How does a binder get a grip on a surface crowded with charge? This site on the Holliday junction resolvase of Fowlpox virus is mostly helical, with lysines, an arginine and aspartates interspersed among isoleucines and leucines. A partner has to cover the greasy side chains while accommodating charges of both signs, which are costly to pull out of water.

The target sequence: MIICSVDIGIKNPAYAIFNYDNTSNTIKLIAIEKSDWTKNWERSVARDLTRYNPDVVILEKQGFKSPNSKIIYFIKGFFYNSNTKVIVRNPTFKGGSYRNRKKQSIDVFIQKISEYTDYKNDILNKYTKLDDIADSFNLGLSYMESLLKKCKISKD

The starting binder, a 116-residue nanobody: EVQLVESGGGLVQPGRSLTLSCAASGFTVSDNYMGWYRQAPGKQRELVAAIVGTSTYYADSVKGRFTISRDNAKNSIYLQMNSLRPEDTALYYCAAQVFDQDKVYWGQGTQVTVSS

Computed backbone of the complex, before any changes:
Amino acid sequence: MIICSVDIGIKNPAYAIFNYDNTSNTIKLIAIEKSDWTKNWERSVARDLTRYNPDVVILEKQGFKSPNSKIIYFIKGFFYNSNTKVIVRNPTFKGGSYRNRKKQSIDVFIQKISEYTDYKNDILNKYTKLDDIADSFNLGLSYMESLLKKCKISKD
Amino acid sequence: EVQLVESGGGLVQPGRSLTLSCAASGFTVSDNYMGWYRQAPGKQRELVAAIVGTSTYYADSVKGRFTISRDNAKNSIYLQMNSLRPEDTALYYCAAQVFDQDKVYWGQGTQVTVSS
């Protein structure tokens, strides 16, 4: 199962691509990338989110009047009659200050990324500003951890 | 005003040690992502070591030889470089991602040359 988790934004969107094998309960990071949706954003979003042919696209829930809401509605409409499921989730990190949530997001990303890829050095060399890719990684990982938890409960 | 000032570079023989320092002003190092980067002539800049929250990171090429640390009282980070090799020759940069400003800052760099 290919999962694409998205940190939505116009200038600094990011997405993480995971392979989740629910037979072996194995998680692998296939790709993690920053993009730019400032030009022809509908086309750019469609290009980026179809590149790896995902089974699931994960988005973070937005506030009522967030400027990102148009992008969420576009993604939902784009995949409406496709085999791709769009899932909207609550934020991965809540509470505390903005600074502390960003610190926590990058801290967790650096701690965990080696469990899911052999290419940590390449990723960290490619991107100096880590918060967008860290947020996309943690959003996807949180979803897959919830799947693993449900699997364990169903076996009990 | 954010500033990052590196020091401690120099010319050393293989197998020797150096300690690099980065003094930060305008933000608190313990609240942010801090990293040491290096760039050798004709090569891309690479991350050497980083510190954020409770986590540290080391590039595979320096793991076991280099140690990043943070001194909150001096608002500084350090890179202890042991068992230096000629391939460690580079311009070393301190960098910070300052979360409240949503911006990355760079120091001017300090040269490390490892040569017989």
């Amino acid at each position: 199962m290919i999962i694409c988790s998205v940190d939505i934004g116009i200038k600094n969107p990011a997405y993480a691509i995971f392979n989740y094998d629910n037979t072996s309960n194995t998680i692998k990071l296939i790709a993690i990338e920053k993009s730019d949706w400032t030009k022809n954003w509908e086309r750019s979003v469609a290009r980026d989110l179809t590149r790896y042919n995902p089974d699931v696209v994960i988005l973070e829930k937005q506030g009522f009047k967030s400027p990102n809401s148009k992008i969420i509605y576009f993604i939902k409409g784009f995949f409406y009659n496709s085999n791709t499921k769009v899932i909207v989730r609550n934020p991965t990190f809540k509470g505390g200050s903005y600074r502390n949530r960003k610190k926590q997001s990058i801290d967790v990303f650096i701690q965990k990324i080696s469990e899911y890829t052999d290419y940590k050095n390449d990723i960290l060399n490619k991107y100096t500003k880590l918060d967008d890719i860290a947020d996309s990684f943690n959003l996807g990982l949180s979803y897959m951890e919830s799947l693993l938890k449900k699997c364990k409960i169903s076996k009990d | 005003e954010v500033q990052l000032v590196e020091s401690g570079g120099g010319l050393v023989q293989p197998g020797r040690s150096l300690t690099l320092s980065c003094a930060a002003s305008g933000f608190t190092v313990s609240d942010n992502y801090m990293g040491w980067y290096r760039q050798a002539p004709g090569k891309q800049r690479e991350l050497v070591a980083a510190i954020v929250g409770t986590s540290t990171y080391y590039a595979d090429s320096v793991k076991g030889r280099f140690t990043i640390s943070r001194d909150n009282a001096k608002n500084s980070i350090y890179l202890q470089m042991n068992s230096l090799r000629p391939e460690d020759t580079a311009l070393y940069y301190c960098a910070a991602q300052v979360f409240d400003q949503d911006k990355v800052y760079w120091g001017q760099g300090t040269q490390v040359t490892v040569s017989s």

Every structure here was predicted and every binding outcome inferred from those predictions, with nothing measured. Residues are numbered sequentially along each chain, not by an antibody scheme. Swaps always refer to the binder, and each variant was built on the best design so far, called the parent.

## Variant 1: S55K+Y57F

In the binder's CDR2 loop, S55 hydrogen-bonded to target D107 and Q111 and touched I110, while Y57 lay against target K120 and L124 and bonded to N121. In the model, the S55K+Y57F variant engaged the target about as strongly as the parent did. K55 kept only a contact with target D107, and F57 shifted to D107 and I110. New contacts elsewhere, including binder Y33 with target I106, may have offset the lost hydrogen bonds. The parent stayed.

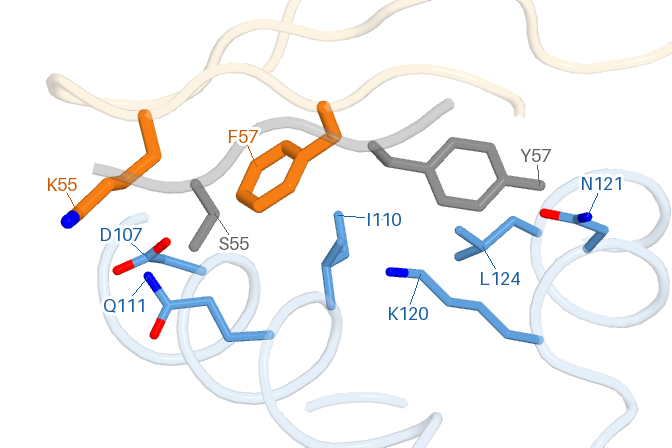
S55K and Y57F, with old side chains in gray, new ones in orange, and target residues including D107, I110 and L124 in blue. Throughout, dashed lines are the polar contacts of just the one model drawn; only those that persist from model to model count as bonds in the text.

## Variant 2: V52I+D102N

Binder V52 sat against target I106 and D107. In CDR3, D102 formed a salt bridge with target K129 but lay near the negative D131. Carrying V52I+D102N, the binder was predicted to be little different from the parent, and neither swap was kept. I52 additionally reached target K103, and N102 hydrogen-bonded to K129 without the charge conflict. CDR2 lost hydrogen bonds to target D107, so a gain and a loss may have cancelled.

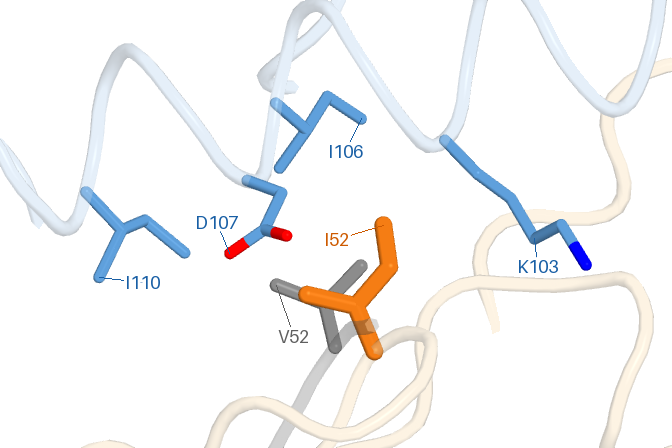
V52I beside target K103, I106, D107 and I110.

## Variant 3: S30E+S55A

The backbone of S30, in CDR1, bonded to target K103, and binder S55 bonded to target D107 and Q111. The binder with S30E+S55A was expected to bind about as avidly as the parent, which remained in place. E30 only grazed target K103. A55 kept a backbone bond to target D107 and nestled against I110 and Q111, suggesting that the serine hydroxyl was dispensable.

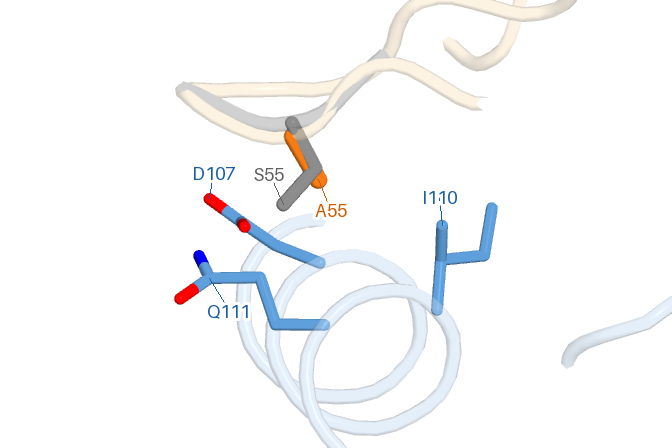
S55A with target D107, I110 and Q111.

## Variant 4: S55A+Q97E

The same swap at S55, beside target D107, came with a change to Q97 in CDR3, which touched target K129 and hydrogen-bonded to D131 and the L130 backbone. Relative to the parent, S55A+Q97E made the predicted interaction far weaker, and the pair was dropped. The binder could not be placed reliably, leaving no contacts to interpret. An extra acid near target D131 and binder D102 may have been unwelcome in this setting.

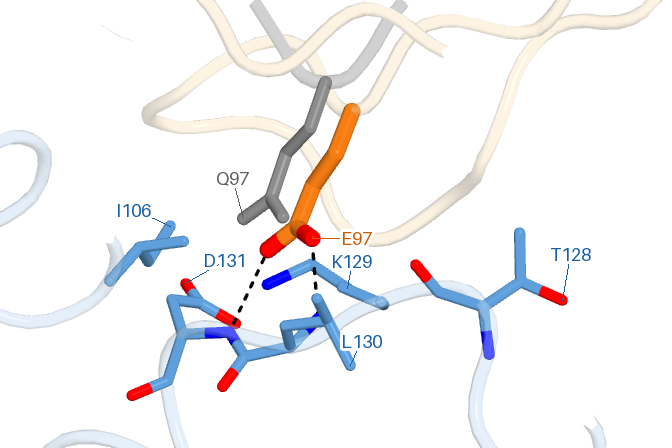
Q97E with target residues including K129, L130 and D131.

## Variant 5: N32D+G53M

Binder N32 and G53 both just brushed target K103, and G53 also skimmed D107. The N32D+G53M variant was predicted to bind less avidly than the parent. D32 gained a salt bridge to target R99, and M53 lay across target K103, Q104 and D107. However, binder D31 lost its own bridge to R99, and binder S30 its bond to K103. The new contacts seem to have displaced existing ones.

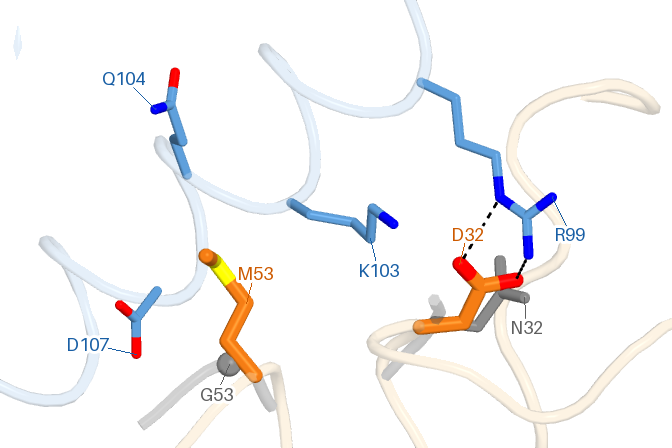
G53M and N32D with target R99, K103, Q104 and D107.

## Variant 6: T54R+F99Y

Binder T54 made a backbone hydrogen bond to target D107, while F99 in CDR3 rested among target R99, K102, K103 and I106. As modelled, the T54R+F99Y variant engaged the target less strongly than the parent did. R54 hardly reached target D107, and Y99 kept the same neighbors as phenylalanine. Lost hydrogen bonds or a poorly accommodated tyrosine hydroxyl could have been responsible.

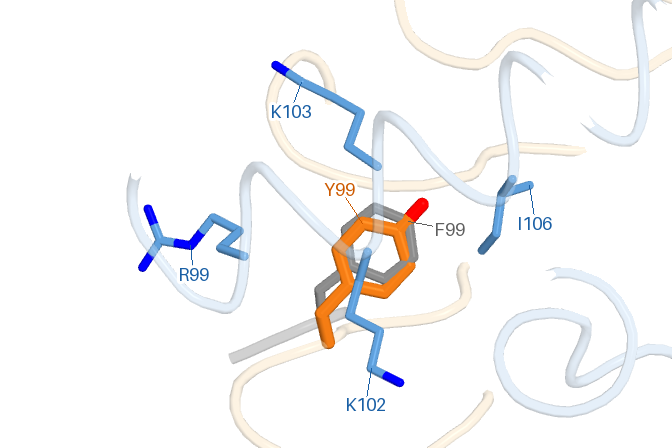
F99Y among target R99, K102, K103 and I106.

## Variant 7: S55A+Y57F

Each swap removed a hydroxyl: one from S55, which bonded to target D107 and Q111, and one from Y57, which bonded to target N121. Carrying S55A+Y57F, the nanobody was predicted to be a slightly stronger binder, and it became the parent.

A55 retained the backbone bond to target D107, and F57 stayed against target K120 and L124. Binder V52 now reached target I110, and framework D60 gained a salt bridge to target K120. A hydroxyl must give up water to bond across an interface, so these may have contributed little on balance, though neither swap can take the credit alone.

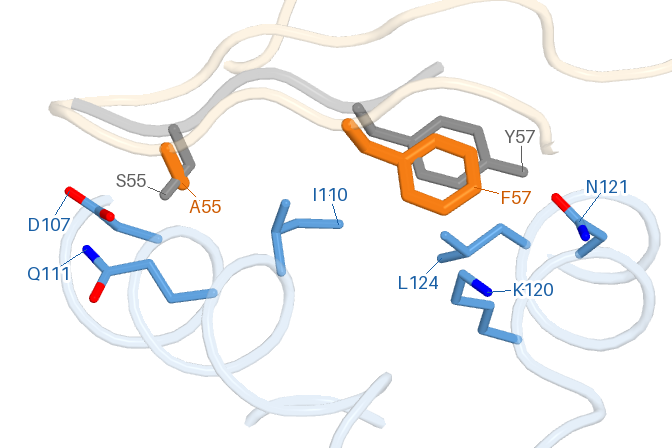
S55A and Y57F with target D107, I110, Q111, K120, N121 and L124.

## Variant 8: A55R+D100E

Binder A55 fitted against target D107, I110 and Q111, and binder D100 formed a salt bridge with target R99. The binder with A55R+D100E was expected to bind less avidly than the parent. E100 preserved its bridge, and R55 made a new one to target D107. But the backbone bonds from binder positions 54 and 55 to D107 disappeared, suggesting that the ion pair did not make up for a disturbed loop fit.

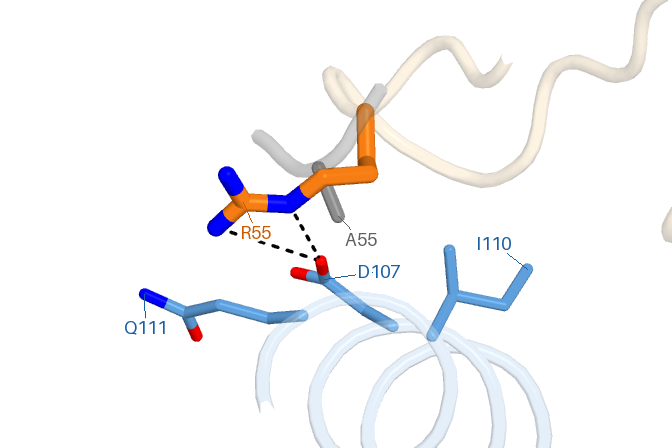
A55R beside target D107, I110 and Q111.

## Variant 9: V52I+F99I

Binder V52 touched target I106, D107 and I110, and binder F99 lay among target R99, K102, K103 and I106. Relative to the parent, V52I+F99I left the computed interaction about unchanged, and neither swap was retained. I52 added target K103, while binder A55 lost its backbone bond. I99 reached the same residues as the ring had, hinting that this position did not need an aromatic side chain.

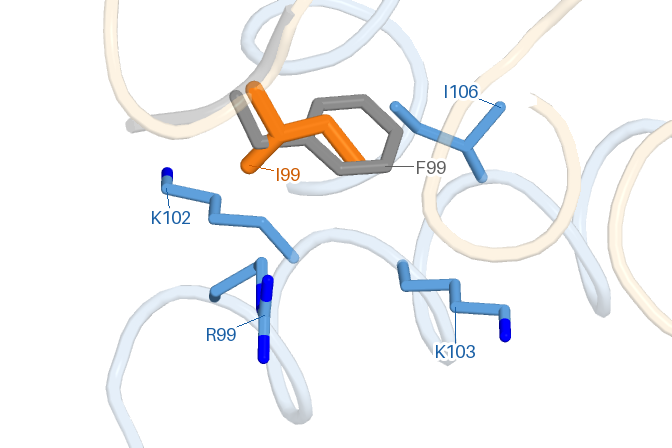
F99I among target R99, K102, K103 and I106.

## Variant 10: T54R

In this parent, binder T54 hydrogen-bonded to target D107 and Q111, besides making its backbone bond to D107. The T54R variant was predicted to bind about as well as the parent, so threonine stayed. R54 kept only the backbone bond, implying that the others mattered little. This also pointed toward F99Y as the liability in variant 6, although the parents differed.

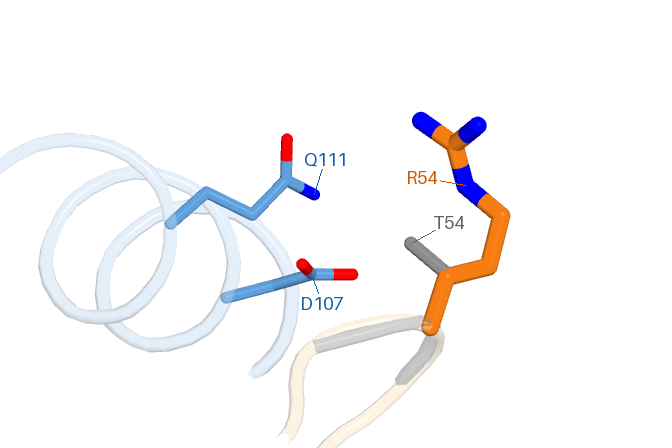
T54R with target D107 and Q111.

## Variant 11: F99G+D100S

Binder F99 covered the target helix from R99 to I106, and its neighbor D100 paired with target R99. The F99G+D100S variant engaged the target far less strongly than the parent in the prediction, and no dependable binding arrangement emerged. Removing a hydrophobic side chain and a charge together probably cost CDR3 its foothold, and glycine may also have loosened the loop.

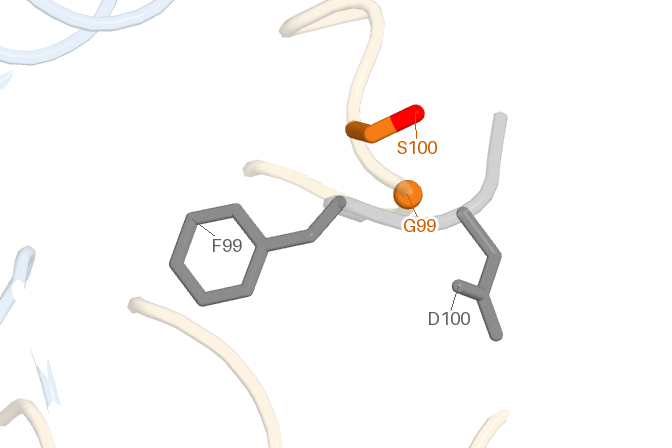
F99G and D100S, with the old binder laid onto the new pose and no target residue close enough to draw.

## Variant 12: D31E+G53K

Binder D31 formed a salt bridge with target R99, while G53 made only glancing contact with target K103 and D107. Carrying D31E+G53K, the design was predicted to be a weaker binder than the parent. E31 bridged to target R99 and K103, and K53 bonded to target Q104, but binder S30, V52 and D60 each lost an interaction. As in variant 5, a long side chain replacing G53 may have disturbed the fit, although neither variant isolated that change.

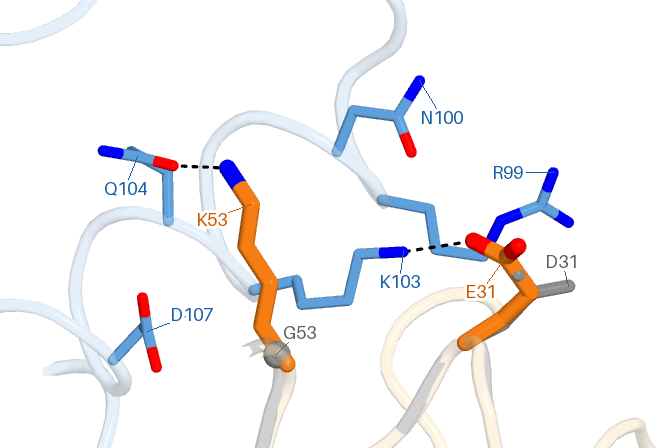
D31E and G53K with target residues including R99, K103, Q104 and D107.

## Variant 13: V52I+F57Y

Binder V52 rested against target I106, D107 and I110, and binder F57 against target K120 and L124. The binder with V52I+F57Y was expected to bind less avidly than the parent. Y57 recovered its hydrogen bond to target N121, and I52 traded target I110 for K103. Binder T54 and A55 both lost their backbone bonds to target D107, which plausibly outweighed the restored bond.

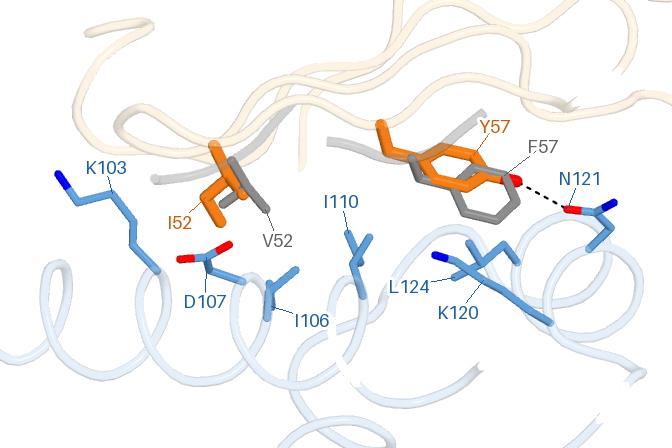
F57Y and V52I with target residues including I106, D107, N121 and L124.

## Variant 14: S30Y+T56F

Binder S30 held target K103 through its backbone, and binder T56 scarcely met target I110. Relative to the parent, S30Y+T56F made the modelled interaction neither clearly stronger nor weaker, and the pair was not kept. Y30 made the same backbone bond, and F56 remained at the fringe. Apparently neither ring found much surface to cover.

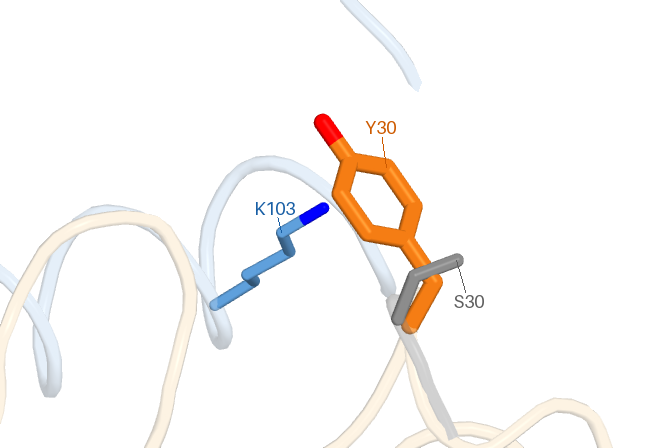
S30Y beside target K103.

## Variant 15: D102Y

Binder D102 was attracted to target K129 and sat close to the like charge of target D131. The D102Y variant was predicted to bind far less avidly than the parent. With no trustworthy model of the complex, contacts could not explain the drop. Tyrosine may have been too bulky here, or a poor partner for the lysine.

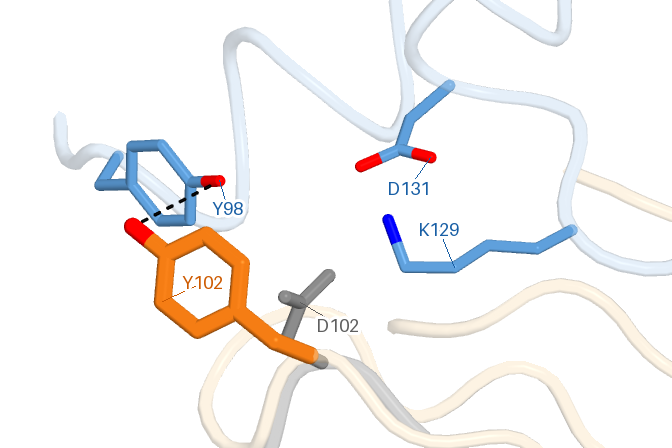
D102Y with target Y98, K129 and D131.

## Variant 16: Q97E+F99L

Binder Q97 touched target K129 and bonded to D131 and the L130 backbone, while binder F99 contacted target R99, K102, K103 and I106. In the model, the Q97E+F99L variant engaged the target slightly more strongly than the parent did, and replaced it.

E97 formed a salt bridge with target K129 and bonded to the backbones of L130 and D131, perhaps offsetting its proximity to the D131 charge. L99 lost target I106 but kept the other neighbors. Q97E had also been part of the large setback in variant 4, so its effect probably depended on context, which now included binder F57 and L99.

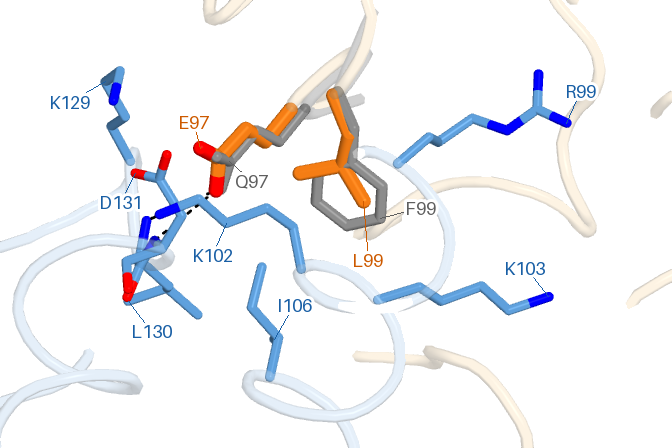
Q97E and F99L with target residues including R99, K103, K129 and D131.

## Variant 17: D102N

Binder D102 still paired with target K129 close to target D131. Carrying D102N, the design was predicted to be a stronger binder, and it became the parent. N102 replaced the salt bridge with a hydrogen bond to K129 and removed a negative charge while keeping nearly the same shape.

With binder E97 now pairing with that lysine, a second acid may have brought more repulsion than benefit. That would fit the lack of gain in variant 2, which had no E97 and also carried V52I.

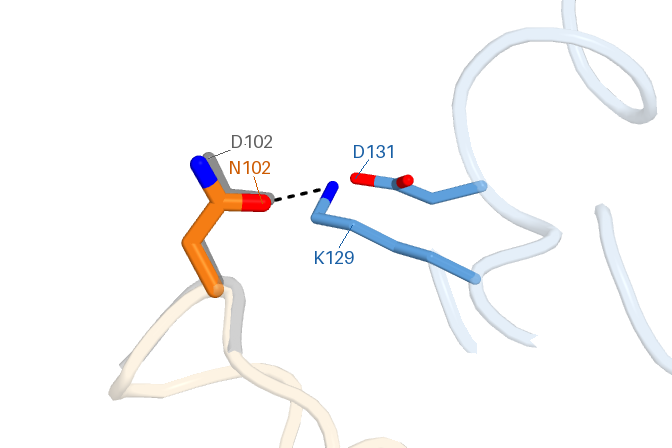
D102N with target K129 and D131.

## Variant 18: T56V

Binder T56 made only marginal contact with target I110. The binder with T56V was expected to bind about as avidly as the parent, which was retained. Valine was just as peripheral, as phenylalanine had been, suggesting that this side chain contributed little to the interface.

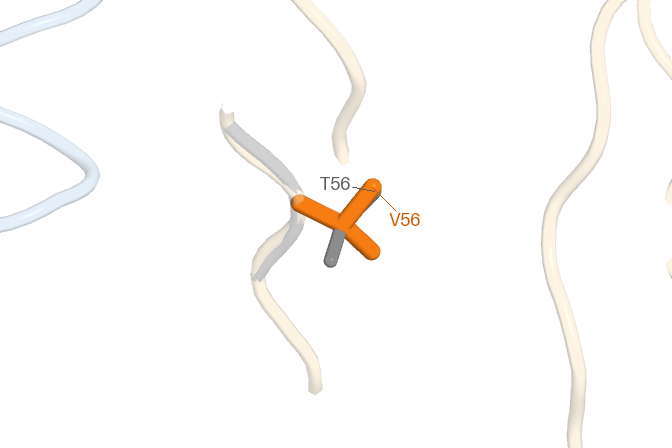
T56V, with no target residue near enough to draw.

## Variant 19: V52I+N102D

Binder V52 lay against target I106, D107 and I110, and binder N102 hydrogen-bonded to target K129. Relative to the parent, V52I+N102D made the predicted interaction weaker. D102 restored both the salt bridge and the charge conflict with target D131, a likely cost given variant 17. I52 traded target I110 for K103 and binder A55 lost its backbone bond, which may have added to it.

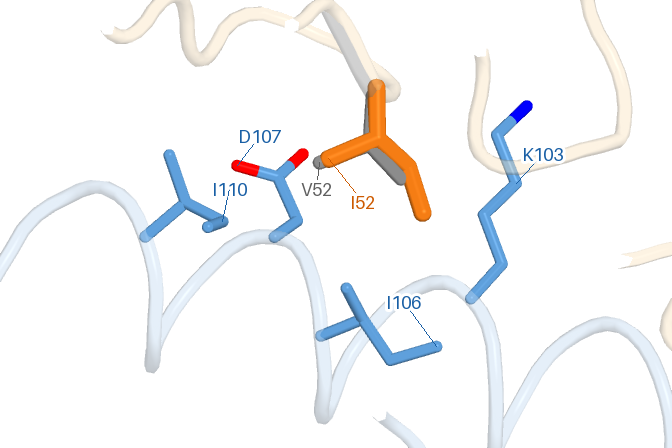
V52I with target K103, I106, D107 and I110.

## What this target wants

The best design was variant 17, carrying S55A+Y57F+Q97E+F99L+D102N. It was predicted to bind far better than the starting nanobody, with a confidently modelled interface.

Its sequence: EVQLVESGGGLVQPGRSLTLSCAASGFTVSDNYMGWYRQAPGKQRELVAAIVGTATFYADSVKGRFTISRDNAKNSIYLQMNSLRPEDTALYYCAAEVLDQNKVYWGQGTQVTVSS

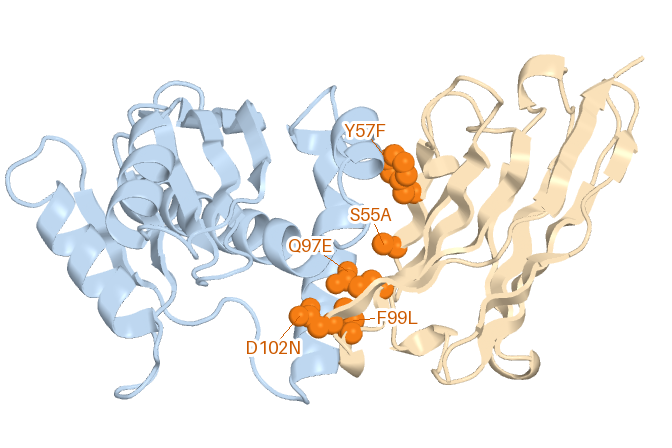
The final complex, with the target in pale blue, the binder in pale orange and side chains that differ from the start as orange spheres.

Along the target helix bearing D107, I110 and Q111, the predictions favor a compact CDR2 that keeps its backbone hydrogen bonds, with valine at 52, glycine at 53 and alanine at 55. Phenylalanine at binder position 57 covers target K120 and L124. Binder Y33 and framework residues Y37, L47, D60 and W106 also contact the target, but were never varied.

In CDR3, the predictions favor a hydrophobic side chain such as leucine at 99, lying along the target's arginine and lysines, with binder D100 and CDR1's D31 pairing with target R99. Near target K129 and D131, they favor an acid at binder position 97, adopted together with L99, and a small neutral amide at 102.

The predictions argue against tyrosine at binder position 102 and against stripping 99 and 100 together. More tentatively, since these swaps came in pairs, they disfavor long side chains at 53, arginine at 55 and tyrosine at 99. Changes at 30, 52, 54 and 56 appeared in no improved design. On this charged surface, a new salt bridge is favored only if it leaves the surrounding fit intact.